Engineer: The target is a bacterial thioesterase, with this sequence: MEPFEQTIEVTEAHLDELQHVNNVQYLQWVQDIAGAHWQSLIAGKTEAFGLWVVRSHHIEYKRQAKLGDSLRVATHVELTAGFMSERKVRFYLVDSTTLVAQCSTQWCYLDPTTQKLLRIPETIHRLFA

The starting minibinder is: SKEKLRKFHKEALKVLQEVMEKLAEKAEKNNDEDTMEFVVDRFLSIKELLDDLGEEIEENDLEDEELMKKHKKVMKKVEKLLAKYEKEFKKLQ

Co-folded model of the target and the binder:
Amino acid sequence: MEPFEQTIEVTEAHLDELQHVNNVQYLQWVQDIAGAHWQSLIAGKTEAFGLWVVRSHHIEYKRQAKLGDSLRVATHVELTAGFMSERKVRFYLVDSTTLVAQCSTQWCYLDPTTQKLLRIPETIHRLFA
Amino acid sequence: SKEKLRKFHKEALKVLQEVMEKLAEKAEKNNDEDTMEFVVDRFLSIKELLDDLGEEIEENDLEDEELMKKHKKVMKKVEKLLAKYEKEFKKLQ
């Protein structure tokens, strides 16, 4: 299955004192695209789904991005097992294979009532396939 | 070739996921949260080895004989860890 993609325009609000995109901003974008992808997968479905909570991020910064850059952001779920799914997010300069940053996020699936870890059901495995 | 290594890496991730899910399903049926966490944590450590290998496959200098030997060595370690953790899982049952 092809990755889910979005384009992000770098604005002044995204910058640090060195006039580059703030490293923390990338994590906000990681969570934003993960949410957008999930919403796109469940659109029109009536099932009651659990909650996704981040267990960990591992992010690597390869290049600086600056004001006026356009970033192509691509995401996919690479592994789903037990209560955990591992999502990859990669940031590229638009129309390029030049990698700006990449992130691996461990997401946990929780029961919204008890907040206990919940095994990811087969219906979700199929959505991520 | 690089394409062959990518295909092999994709198959390894698929096997890892199938093993993890099989064992996680068994832990869930026994209502055993500690064993479920064991499965996730142990097999994620194997995933880290595969991720490192996947990054090496994408490097331009992956074509020499030493890199192919390293690939085989890592995959042997992955196979040993899979067997070890499946055996440890059985002891928890």

Analyst: All structures and effects here come from comparing computed predictions, not from measurement.

Engineer: Is the interaction with the target likely to be reinforced by E59F?

Analyst: Yes, likely reinforced, so it becomes the parent, the design to beat. Neither side chain at this position in the binder's second helix touches the target steadily, so direct contacts don't explain the gain. The pose shifts, bringing binder A24 against target G82 and F83.

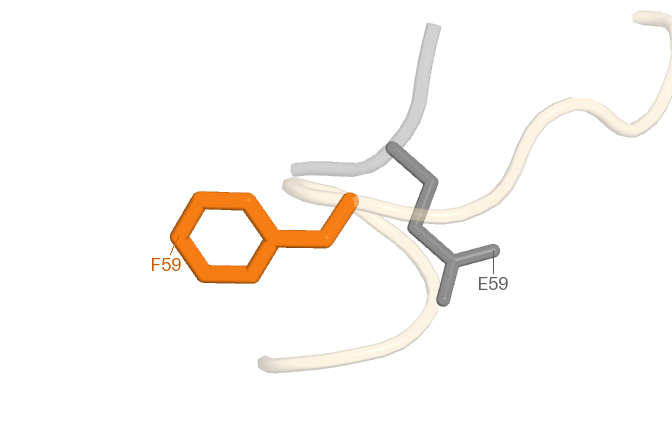
E59F, with the old binder overlaid on the new pose: old side chain gray, new orange, and no target residue (blue in other close-ups) near enough to draw. Dashes in these pictures mark polar contacts in a single prediction; the discussion ignores those that don't recur across predictions.

Engineer: Is K47S likely to strengthen binding?

Analyst: Yes, likely, and it is kept. The second-helix lysine lay against target L79 and formed a salt bridge with E86; serine hydrogen-bonds to target Q106 instead. Binder L13 and L16 now reach target L79, so the smaller residue may let the first helix settle closer.

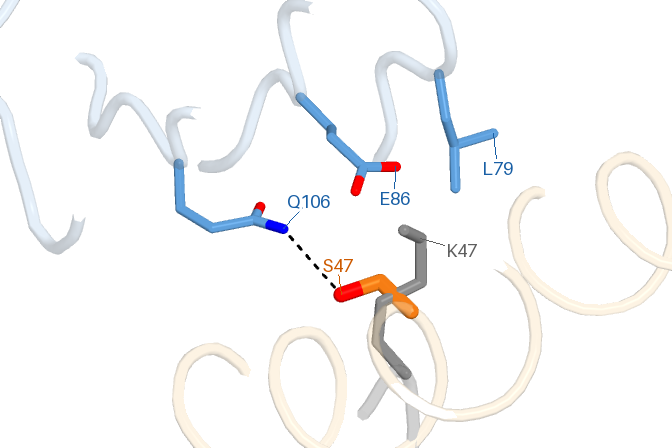
K47S with target L79, E86 and Q106.

Engineer: What is the expected affinity change for E28R+L44E?

Analyst: A large decrease, with no reliable placement of the binder. In the parent, first-helix E28 rests against target R119 and second-helix L44 against target Q106. Arginine beside arginine could repel, but this pair can't separate the mutations' effects.

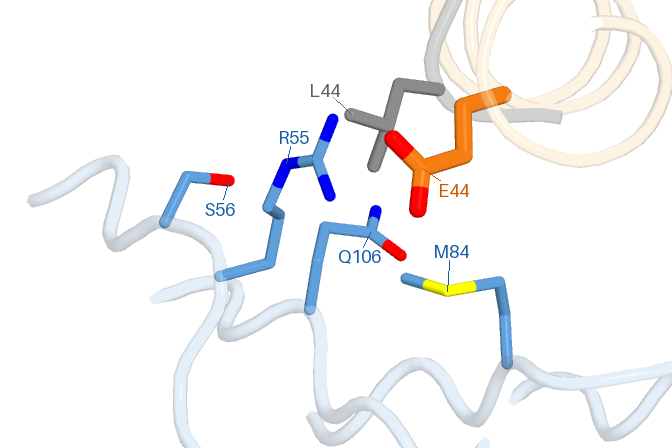
L44E overlaid on the parent's pose, with target R55, S56, M84 and Q106.

Engineer: If we swap in A24F+E28W, does the binder hold on any differently?

Analyst: Yes, it is predicted to lose hold badly, and its position is uncertain. The binder's small A24 sat against target G82, F83 and R119, with E28 also against R119. Bulky rings may not fit along this loop, though either could be responsible.

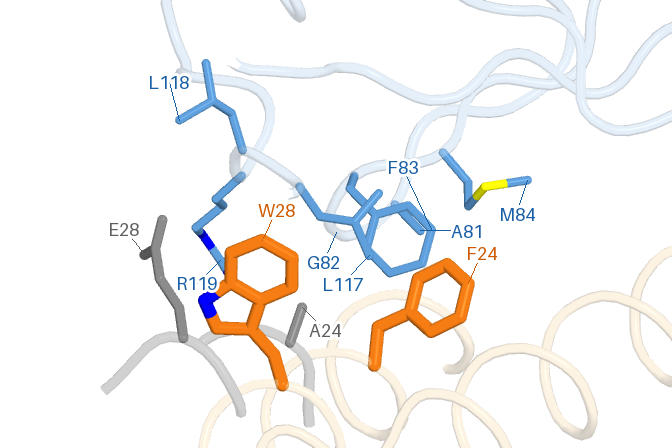
A24F+E28W by target G82, F83, L117 and R119.

Engineer: Is M20I likely to reinforce the interaction?

Analyst: No, it is likely left as is. This first-helix methionine only grazes target A81 and G82. Isoleucine makes firmer contact with A81, but that nonpolar exchange isn't enough to replace the parent.

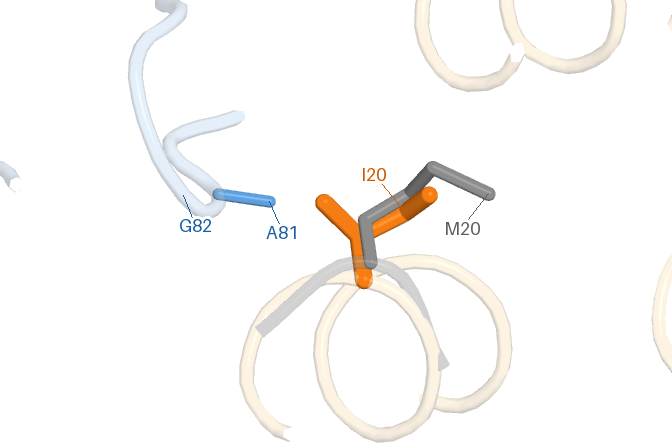
M20I beside target A81 and G82.

Engineer: Is E25D+F43L likely to strengthen binding?

Analyst: No, probably neutral. On the first helix, aspartate turns a simple contact with target R119 into a salt bridge. On the second, leucine keeps phenylalanine's contacts with target A81 and M84 but loses L79. A gain and a loss may cancel.

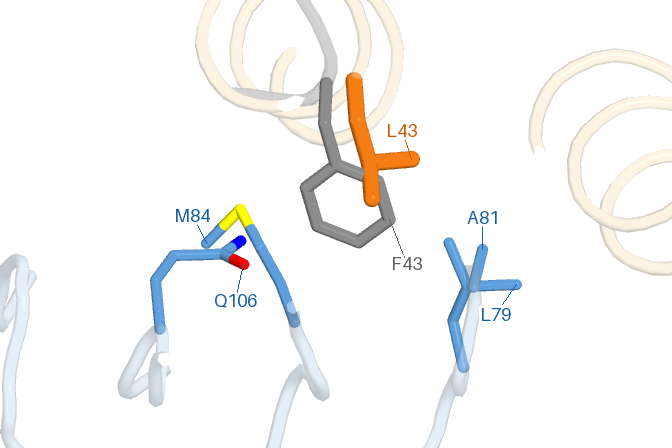
F43L with target L79, A81, M84 and Q106.

Engineer: What affinity change is expected for E25D+D51S?

Analyst: An increase, giving a new parent. Binder D25 again pairs with target R119. Second-helix D51 had a salt bridge to target K88 but sat near the like charge of E86; serine hydrogen-bonds to both. Relieving that repulsion plausibly helps, though neither mutation is tested alone.

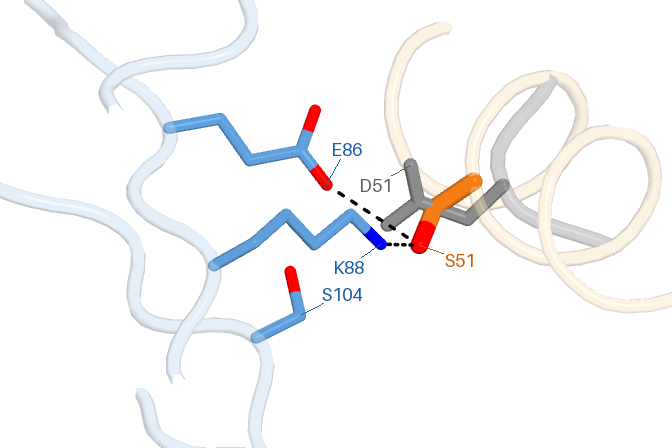
D51S with target E86, K88 and S104.

Engineer: With L44E alone, does the binder hold on any differently?

Analyst: Not really, by the prediction. Leucine touched target R55, M84 and Q106. Glutamate gives up M84 but forms a salt bridge with R55 and a hydrogen bond to S56, apparently an even trade. That casts suspicion on E28R in the earlier pair, although the parent has since changed.

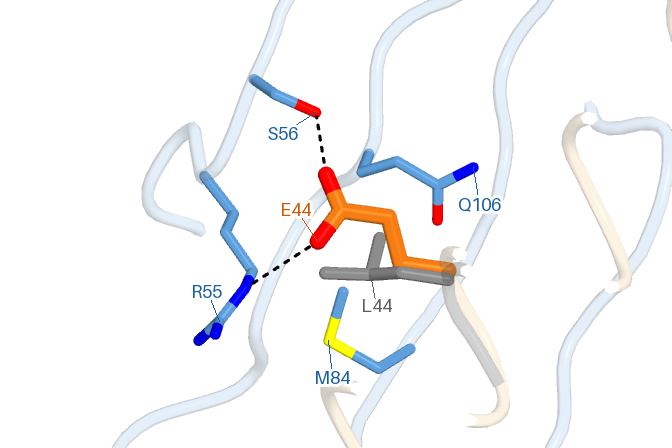
L44E with target R55, S56, M84 and Q106.

Engineer: Is the interaction likely to be reinforced by F43Y+S51N?

Analyst: No, likely unchanged. Tyrosine retains the ring's contacts with target L79, A81 and M84 and adds a hydrogen bond to Q106. Asparagine keeps serine's bond to target K88 but drops the one to E86, perhaps offsetting that addition.

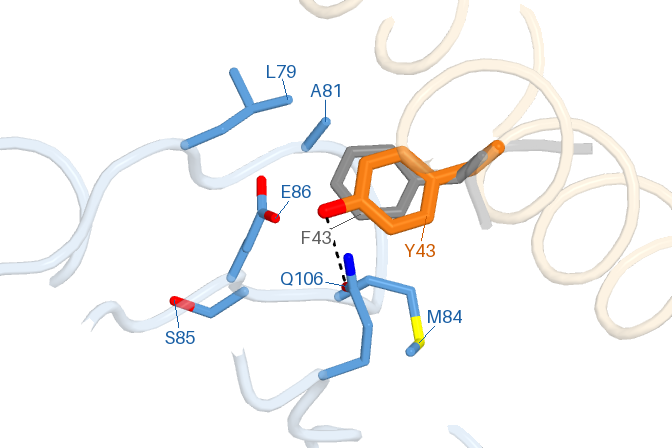
F43Y with target L79, A81, M84 and Q106.

Engineer: Is M36Y+F43Y likely to strengthen binding?

Analyst: No, probably neutral. Second-helix Y36 lies against target F83 and L117, as methionine did, and Y43 again bonds to target Q106. Both sites seem to accept tyrosine without evident benefit.

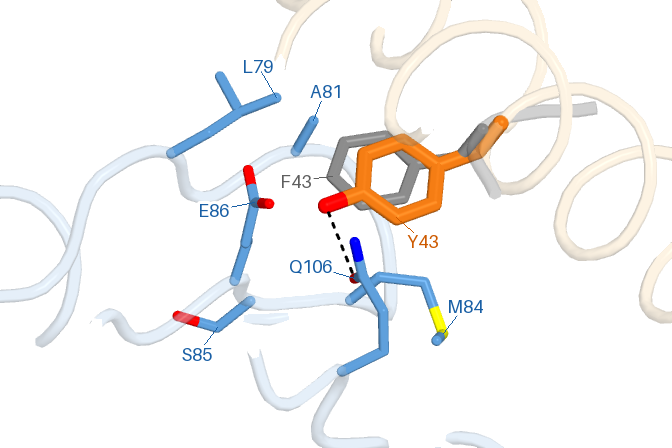
F43Y, from the M36Y pairing, with target L79, A81, M84 and Q106.

Engineer: What is the expected affinity change for E28K?

Analyst: A decrease. Lysine still touches target R119, reaches F83 and hydrogen-bonds to the L117 backbone, but glutamate's salt bridge to R119 is gone. This mutation stands alone, and it suggests that new contacts don't compensate for putting positive charge beside that arginine.

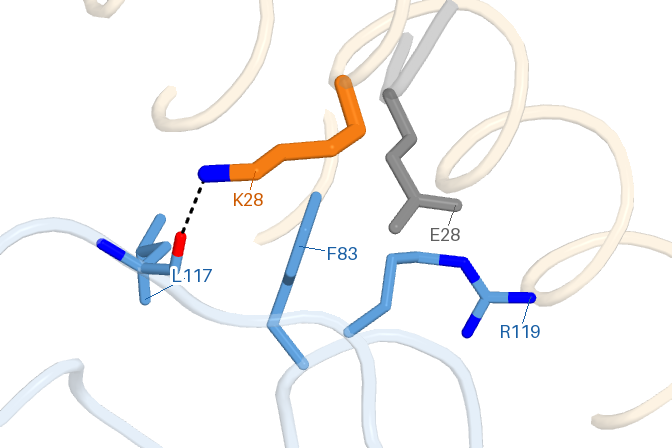
E28K with target F83, L117 and R119.

Engineer: If we swap in L13D+A27L, does the hold change?

Analyst: Yes, the modelled hold is far weaker. First-helix L13 lay against target E78 and L79; aspartate loses that packing and brings negative charge near E78. Binder A27 only brushed target F83, and leucine there finds no lasting partner. Repulsion is a plausible cause, but A27L may contribute.

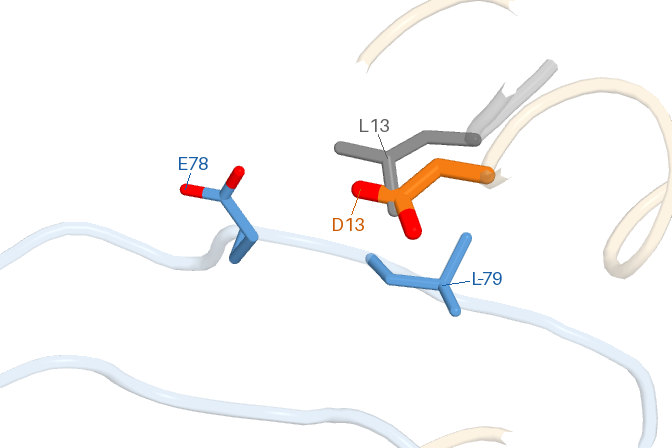
L13D with target E78 and L79.

Engineer: Is L44M likely to reinforce the interaction?

Analyst: No, likely left as is. Methionine meets target R55, M84 and Q106 just as leucine does, although binder D41 loses its salt bridge to R55. The position appears tolerant.

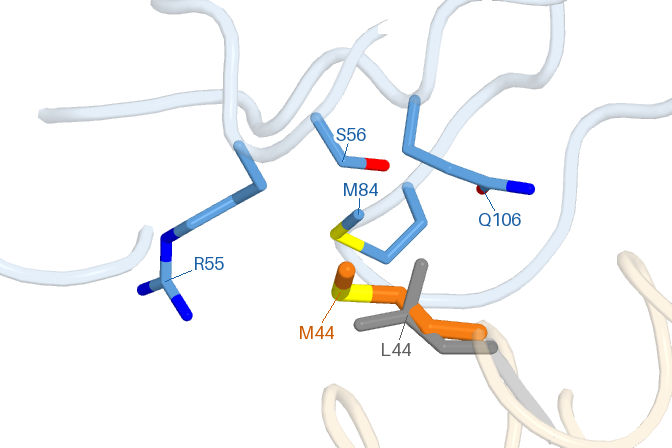
L44M with target R55, S56, M84 and Q106.

Engineer: Is D25Y+E37Q likely to strengthen binding?

Analyst: No, probably neutral. Tyrosine lies against target R119 in place of the salt bridge, while second-helix Q37 loses glutamate's bridge to target R55 and its contact with L117. Binder E28 gains contacts with target F83 and the R119 backbone, which may compensate.

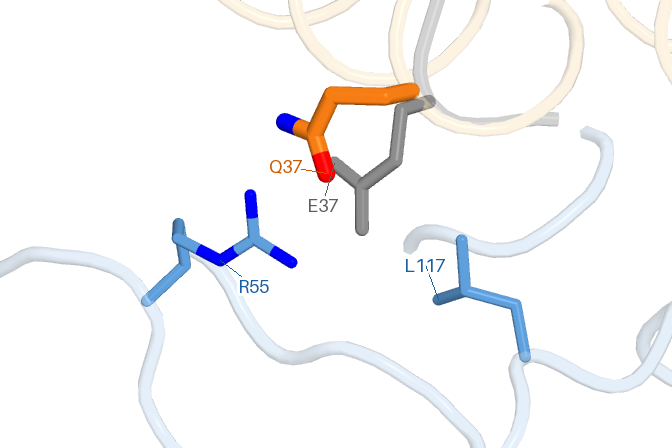
E37Q with target R55 and L117.

Engineer: What affinity change is expected for A24E+E55D?

Analyst: A large decrease. Unlike alanine, E24 hydrogen-bonds to the backbone of target G82 and F83, but it loses R119, and binder E21 loses its bonds to G82 and R119. Second-helix D55 keeps glutamate's salt bridges to target K88 and R90, though it sits near the like-charged target E60. Crowding at the loop may be the larger problem.

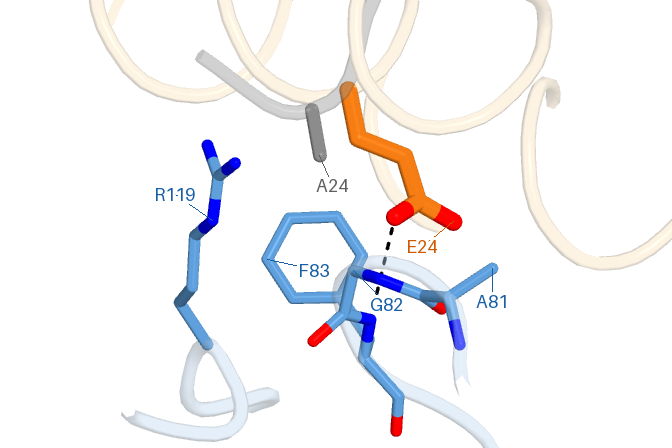
A24E with target A81, G82, F83 and R119.

Engineer: With M20T+E55D, does the binder hold on any differently?

Analyst: Yes, it is predicted to hold better, and both mutations carry forward. Threonine rests on target A81, which methionine scarcely reached, while D55 preserves the links to target K88, R90 and Q102. Isoleucine also reached A81 without a gain, so the contacts don't settle the cause. Still, E55D is tolerated here, which points toward A24E in the previous round.

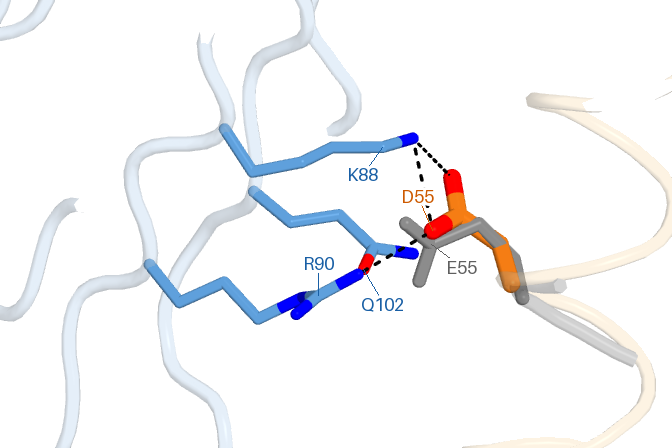
E55D with target K88, R90 and Q102.

Engineer: Is the interaction likely to be reinforced by A24P+E37T?

Analyst: No, likely undermined severely. Proline loses alanine's contacts with target F83 and R119, and threonine loses glutamate's with target R55 and L117. Proline lacks a backbone amide hydrogen and may distort the first helix, though its effect isn't isolated.

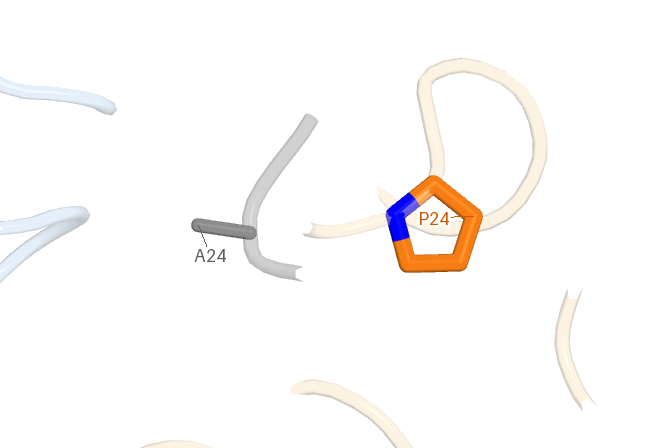
A24P, with the old binder overlaid on the new pose and no target residue near enough to draw.

Engineer: Which design comes out best overall?

Analyst: The one carrying M20T+E25D+K47S+S51 in place of D51, along with E55D+E59F. It is predicted to bind far better than the start, with a confidently modelled interface: SKEKLRKFHKEALKVLQEVTEKLADKAEKNNDEDTMEFVVDRFLSISELLSDLGDEIEFNDLEDEELMKKHKKVMKKVEKLLAKYEKEFKKLQ

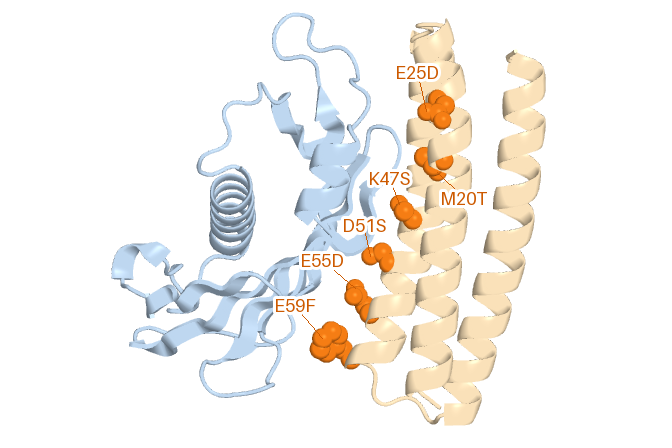
The final complex, target pale blue and binder pale orange, with side chains changed from the start as orange spheres.

Engineer: What does this target want from a binder?

Analyst: The predictions favor nonpolar cover for target L79, A81, F83, M84 and L117, supplied by binder L13, L16, M36, V40 and an aromatic ring at 43. Binder F59 ends up against target R90 and L99.

Around that, they favor acidic side chains: binder E21, D25 and E28 facing target R119, E33 facing K116, E37 and D41 facing R55, and D55 facing K88 and R90. The bridges from 25 and 37 appear dispensable. Small polar serines suit binder 47, by target Q106, and 51, between the oppositely charged target E86 and K88. Binder 44 accepts leucine, methionine or glutamate.

They disfavor positive charge at binder 28 and, on evidence from paired mutations only, an acid at 13 or replacing the small alanine at 24 with something bulky, charged or helix-breaking.